# A minibinder against an Aquimarina DUF4952 domain-containing protein

The binder covered a face of β-strands, bordered by loops, on a DUF4952 domain-containing protein from Aquimarina. This surface mixed tyrosines with acidic and basic side chains. Computation, not experiment, supplied every structure and every verdict on binding.

Target sequence: MIRLLFIFIILFYSCTNSTILQCGDLLSLYAEKPVELEFLECSKEKGQVILRSKYRVSGKDSKKIEQVLISKYGLGKLKFNCCGWESEKYGQINPSKIKAINPNFSILITMYGNAEKKDKNNTIYIEKNRNKIPYFYVIVEIVEV

Starting binder, 74 residues: NEEEEAEILEEAIEILDAAIATGDKEVAHRVLRSIIEELVERGLHRVIDRLSRHYLGNIRVPQRIRIFLDEARQ

Predicted starting complex, target first:
Amino acid sequence: MIRLLFIFIILFYSCTNSTILQCGDLLSLYAEKPVELEFLECSKEKGQVILRSKYRVSGKDSKKIEQVLISKYGLGKLKFNCCGWESEKYGQINPSKIKAINPNFSILITMYGNAEKKDKNNTIYIEKNRNKIPYFYVIVEIVEV
Amino acid sequence: NEEEEAEILEEAIEILDAAIATGDKEVAHRVLRSIIEELVERGLHRVIDRLSRHYLGNIRVPQRIRIFLDEARQ
């Protein structure tokens, strides 16, 4: 009697927890997070994007992280455009944990660095040295495709 | 004031949608910058937040636009 009740409680608890997306550090939860990435925030979105998480990395480490995201997640190479560095295409992965929640879910990843700076006169100029850009950002999203 | 903010939001969406529809991401970027600068100058931070939420859920919006809006919401 008591052993069956204990087993029943465990089964309910496990099923409830495994079917809900967690907003937070999505790379740590559902993939692998490089140590150089600092988790900043996660938010729930409406539409195609279900969850959106944001990370940062120093400008001097940005090439290392770009290569990791290219090789592991299929991120497109960053290219300079107008006002900063942005990827030519999203990286995409389909972890089994995410597909188990909803087979139409996928993880998209992109990376960017804003090269705009203000001088003392509030005039905007472009920082041409990628390593001097203080932070690059990595955006990790759970999307429904 | 909420009605005024809703009208400002609707106008901003129309303008930015038109800029995005050109297919020229430099045009869309400049338009968005002008919108955000005006909203900041007028202290309309709730409108900035609502504008950002309108676009951040759509991966077909150019990445640069989604990124700029995310930064503006801070």
């Amino acid at each position: 009697m008591i052993r069956l009740l204990f087993i029943f409680i465990i089964l309910f608890y496990s099923c409830t927890n495994s079917t809900i997306l967690q907003c937070g550090d999505l790379l740590s939860l559902y993939a692998e997070k490089p140590v150089e990435l600092e988790f900043l925030e996660c938010s729930k979105e409406k539409g195609q994007v279900i969850l959106r998480s944001k990370y940062r990395v120093s400008g001097k480490d940005s090439k290392k992280i770009e290569q990791v995201l290219i090789s592991k997640y299929g991120l497109g190479k960053l290219k300079f455009n107008c006002c900063g560095w942005e990827s030519e295409k999203y990286g995409q992965i389909n972890p089994s944990k995410i597909k188990a929640i909803n087979p139409n879910f996928s993880i998209l990843i992109t990376m960017y660095g804003n090269a705009e700076k203000k001088d003392k006169n509030n005039t905007i100029y472009i920082e041409k040295n990628r390593n001097k850009i203080p932070y690059f950002y990595v955006i990790v999203e759970i999307v429904e495709v | 004031n909420e009605e005024e903010e809703a009208e400002i939001l609707e106008e901003a969406i129309e303008i930015l949608d038109a800029a995005i529809a050109t297919g020229d991401k430099e045009v869309a970027h400049r338009v968005l910058r002008s919108i955000i600068e005006e909203l900041v100058e007028r202290g309309l931070h709730r409108v900035i937040d609502r504008l950002s939420r309108h676009y951040l859920g759509n991966i077909r919006v150019p990445q640069r636009i989604r990124i700029f809006l995310d930064e503006a919401r801070q």

Each mutant was built on and compared with the working design, the best so far. Residues belong to the binder unless assigned to the target.

## Helices 2 and 4 on the strand face

The thing to know about E26R+H29R+R64K is that it was predicted to weaken the interaction. Glu26 and His29 had brushed the target's Cys82, His29 also Cys83, and neither arginine held a contact. Lys64 gained a salt bridge to target Glu86, apparently too little compensation. The starting design was kept.

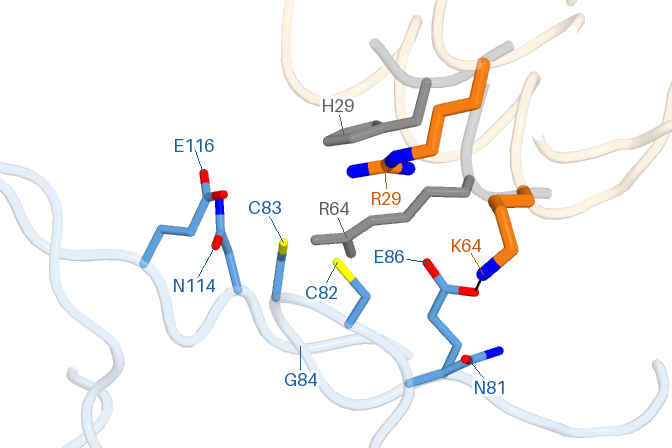
R64K and H29R near target Cys82, Cys83 and Glu86, with old side chains gray, new ones orange and target residues blue. Dashes in these pictures mark polar contacts in a single prediction; the text goes by what most predictions agree on, which may be fewer bonds.

Against the target, R64P+I67G+F68R made for a far better predicted binder. Arg64 had only grazed target Glu86, whereas Pro64 rested against both it and Tyr112. Gly67 gave up most of isoleucine's contact with that tyrosine, perhaps letting helix 4 settle closer. Arg68 formed a salt bridge with target Glu116, where phenylalanine had found no partner. No swap could be credited alone, and all three entered the working design.

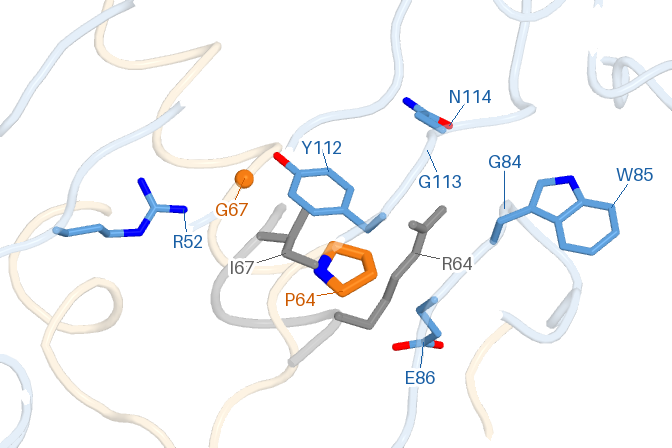
R64P and I67G beside target Arg52, Glu86 and Tyr112.

The R33K+E37K+R66Y+E71D mutant was predicted to be far less able to bind, and could not be placed reliably. Arg33, Glu37 and Arg66 had formed salt bridges with the target's Glu116, Lys118 and Glu141, respectively, while Glu71 had been marginal. Reversing the charge at 37 and removing it at 66 were plausible causes.

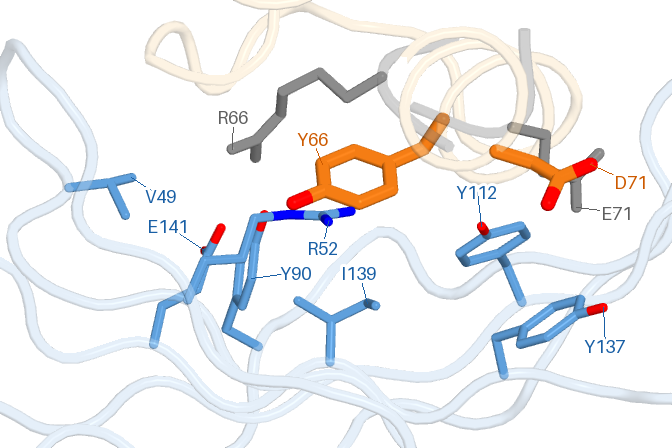
R66Y and E71D, overlaid on the working design's pose, near target Tyr90, Tyr137 and Glu141.

P62L+D70G+R73K seemed to diminish predicted affinity sharply, leaving no dependable pose. Pro62 and Arg73 had made only glancing contacts, but Asp70 had paired with the target's Arg52 and Lys54. Glycine offers no charge and tends to loosen helices, making D70G the likeliest suspect.

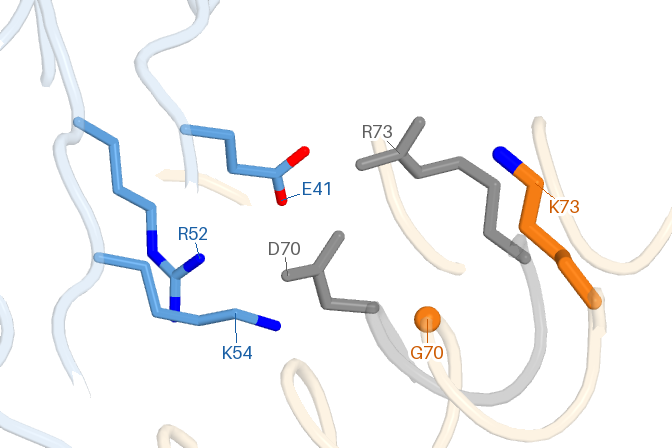
D70G and R73K, overlaid on the working design's pose, with target Glu41, Arg52 and Lys54.

Q63V+R66Y+D70Y+Q74H greatly weakened the modelled interaction, and its placement was uncertain. Gln63 had hydrogen-bonded to the target's Arg52, Tyr90 and Glu141, which valine's side chain cannot do. The tyrosines removed the charges behind the salt bridges at 66 and 70, and histidine replaced Gln74, a hydrogen-bond partner of target Glu41.

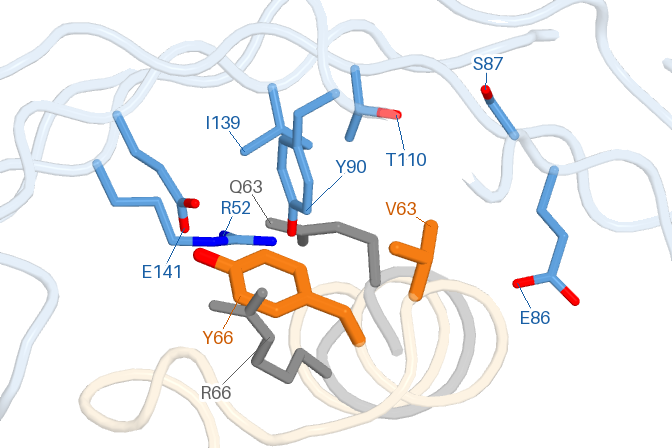
Q63V and R66Y, overlaid on the working design's pose, among target Arg52, Tyr90 and Glu141.

## Helix 3, the following loop and the central contacts

L56I+N58S+Q63R+R66M made for a far worse binder in the prediction. Ile56 preserved leucine's contacts, and position 58 stayed peripheral. Arg63 formed a salt bridge with target Glu141 but lacked glutamine's hydrogen bonds to target Arg52 and Tyr90, while Met66 held no contact. A relocated charge apparently could not replace the original polar network.

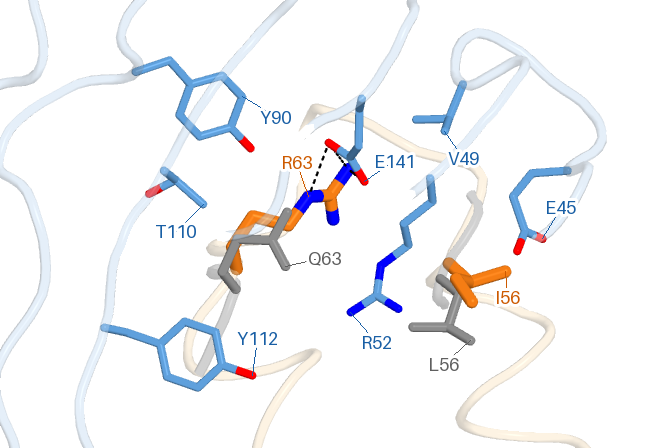
Q63R and L56I with target Glu45, Arg52, Tyr90 and Glu141.

The E5D+E10R+R53D mutant was expected to be about as able to bind as the working design. Positions 5 and 10, in helix 1, stayed clear of the target. Asp53 gained a salt bridge to target Lys46 where arginine had made no lasting contact, but an exposed ion pair may be worth little. The swaps were not kept.

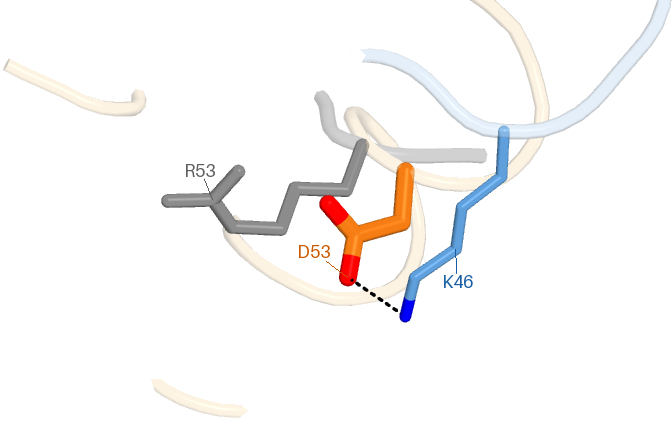
R53D beside target Lys46.

R53D+I65L+R68M appeared to cut computed affinity severely, with no trustworthy pose. Methionine could not sustain Arg68's salt bridge to target Glu116. Ile65 had not engaged the target, though changing it might have disturbed the binder's own packing. R53D, just tolerated, was the least likely cause.

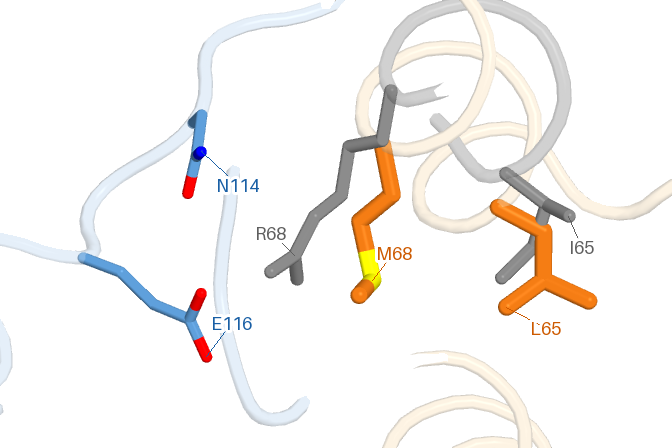
R68M and I65L near target Asn114 and Glu116.

The main point about L56I+G57A+Q63H+E71M is that it was predicted to weaken the interaction greatly. No convincing complex emerged. Gly57 had bonded backbone to backbone with the target's Gln48 and Val49, possibly in a conformation that alanine adopts poorly. Histidine may also have been too rigid to reproduce Gln63's hydrogen bonds.

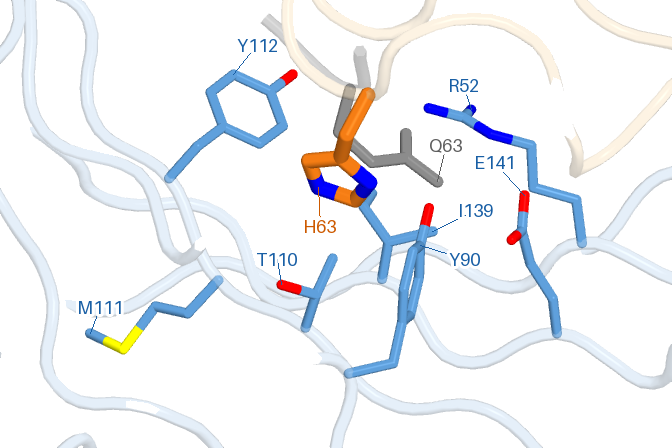
Q63H, overlaid on the working design's pose, among target Arg52, Tyr90, Tyr112 and Glu141.

Against the target, P64N+R66N+D70E gave a much poorer predicted binder. Asn64 retained proline's neighbors, but Asn66 lost arginine's bonds to target Tyr90 and Glu141. Glu70 kept the salt bridge to target Lys54 and dropped the one to Arg52, suggesting that length mattered as well as charge. Gly57's backbone bonds also disappeared.

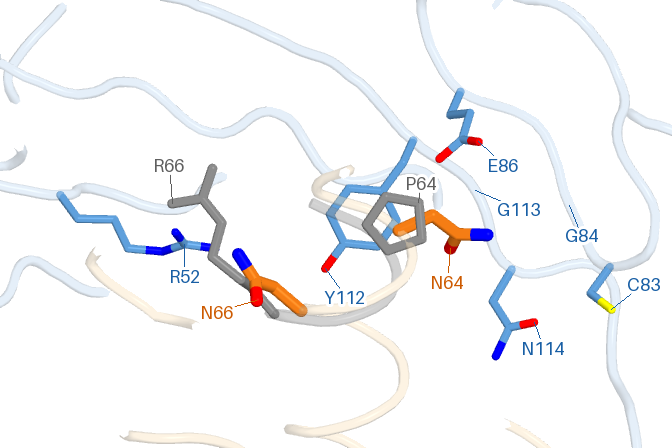
P64N and R66N near target Arg52, Glu86 and Tyr112.

## The rim and the packing around it

The K25H+E26Q+I59V+R68K mutant was predicted to be less able to bind. His25 reduced lysine's salt bridge with target Glu86 to a hydrogen bond. Gln26, Val59 and Lys68 kept their predecessors' partners, and Val59 added a backbone hydrogen bond to target Tyr90 while Gln63 lost its own. Small losses may have accumulated.

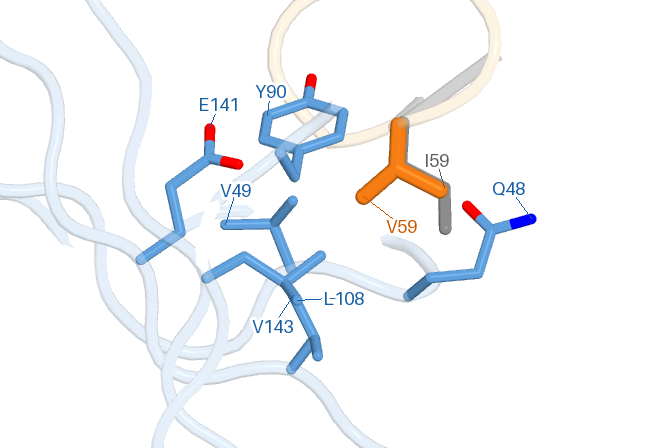
I59V near target Gln48, Val49 and Tyr90.

E26R+G57K+R68K seemed to lower modelled affinity drastically, and the pose became unreliable. Arg26 reversed the charge of a residue lying against target Cys82, and Lys57 put a long side chain into the backbone-bonded loop. The other two swaps had each appeared in milder setbacks, casting suspicion on G57K without isolating it.

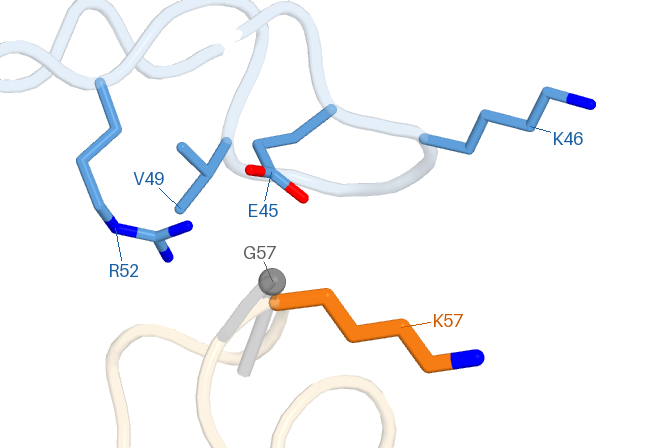
G57K near target Glu45, Lys46, Val49 and Arg52.

What stood out about L56R+I59M+P64K+G67E was a large predicted weakening of the interaction. The binder adopted another pose. Arg56 left the target's Glu45 and Arg52 for Tyr112, and Met59 moved from target Gln48 to the area around Tyr90 and Thr110. Neither Lys64 nor Glu67 held a contact, possibly because these long, charged residues did not fit where proline and glycine had sat.

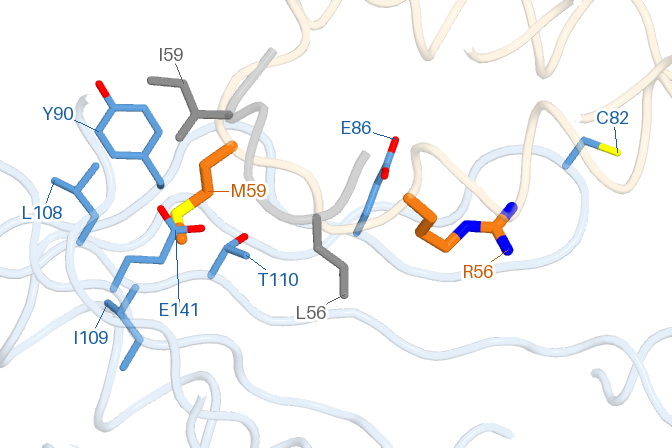
I59M and L56R with target Tyr90, Leu108, Thr110 and Glu141.

K25E+I59V+D70V+Q74Y made for a far worse computed binder, with no credible placement. Glu25 put a negative charge where lysine had paired with target Glu86, and Val70 had none to offer target Arg52 and Lys54. Either could explain the result, as might the changes to Ile59's packing and Gln74's hydrogen bond.

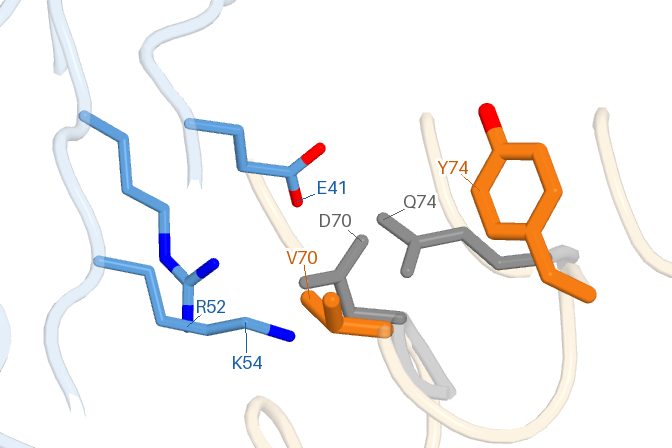
D70V and Q74Y, overlaid on the working design's pose, with target Glu41, Arg52 and Lys54.

The E26K+L56P+G67F mutant was expected to be much less able to bind, and its position was unresolved. Lys26 reversed the charge beside target Cys82. Proline risked distorting helix 3 where Leu56 had leaned on target Glu45 and Arg52, and phenylalanine probably crowded the space between Gly67 and target Tyr112.

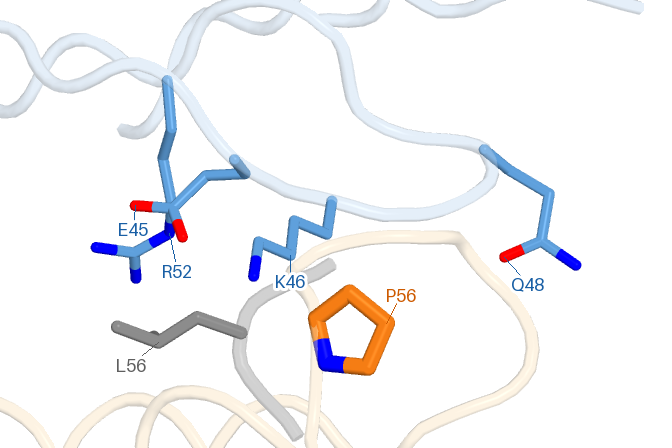
L56P, overlaid on the working design's pose, near target Glu45, Lys46 and Arg52.

L9A+E10R+R50L+R53D seemed to enhance predicted affinity. Positions 9, 10 and 50 had no lasting target contact before or after. Asp53 lay against target Lys46 and formed a salt bridge with it, while Arg73 paired with target Glu45. Both bridges had also appeared with E5D+E10R+R53D to no benefit, so the contacts did not fully explain the gain. This became the working design.

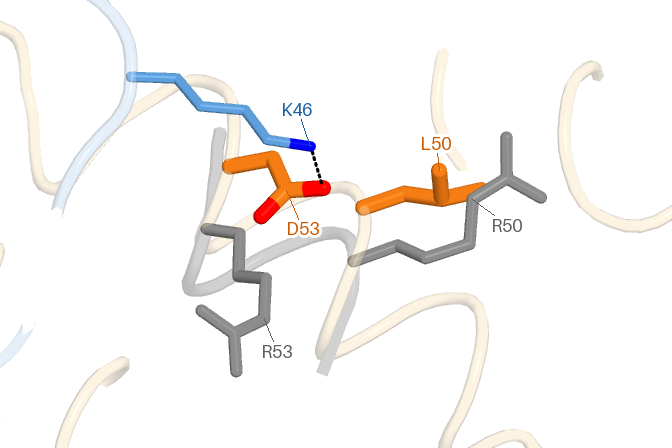
R53D and R50L with target Lys46.

## The whole interface

The best design combined R64P+I67G+F68R with L9A+E10R+R50L+R53D. It was predicted to bind far better than the starting design, with a confidently modelled interface.

Final binder: NEEEEAEIAREAIEILDAAIATGDKEVAHRVLRSIIEELVERGLHRVIDLLSDHYLGNIRVPQPIRGRLDEARQ

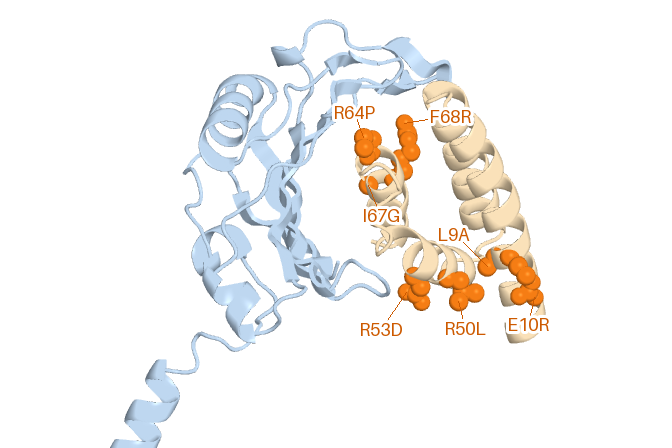
The final complex, with the target pale blue, the binder pale orange and side chains that differ from the start as orange spheres.

Because swaps came in groups, preferences at single positions remained inferences. The predictions favored a polar center on helix 4: Gln63 hydrogen-bonding to target Arg52, Tyr90 and Glu141, Arg66 pairing with target Glu141, and the short, acidic Asp70 reaching target Arg52 and Lys54. Near target Tyr112 they favored compact residues, Pro64 and Gly67. In the loop they favored Gly57, its backbone bonded to target Gln48 and Val49, flanked by the hydrophobic Leu56 and Ile59.

Around the rim, the favored designs matched charges: Lys25 to target Glu86, Arg33 and Arg68 to target Glu116, Glu37 to target Lys118 and, less decisively, Asp53 to target Lys46. The predictions argued against bulk at 57 or 67, reversing the charges at 25, 26 or 37, and replacing Gln63, Arg66 or Asp70, even to gain a salt bridge.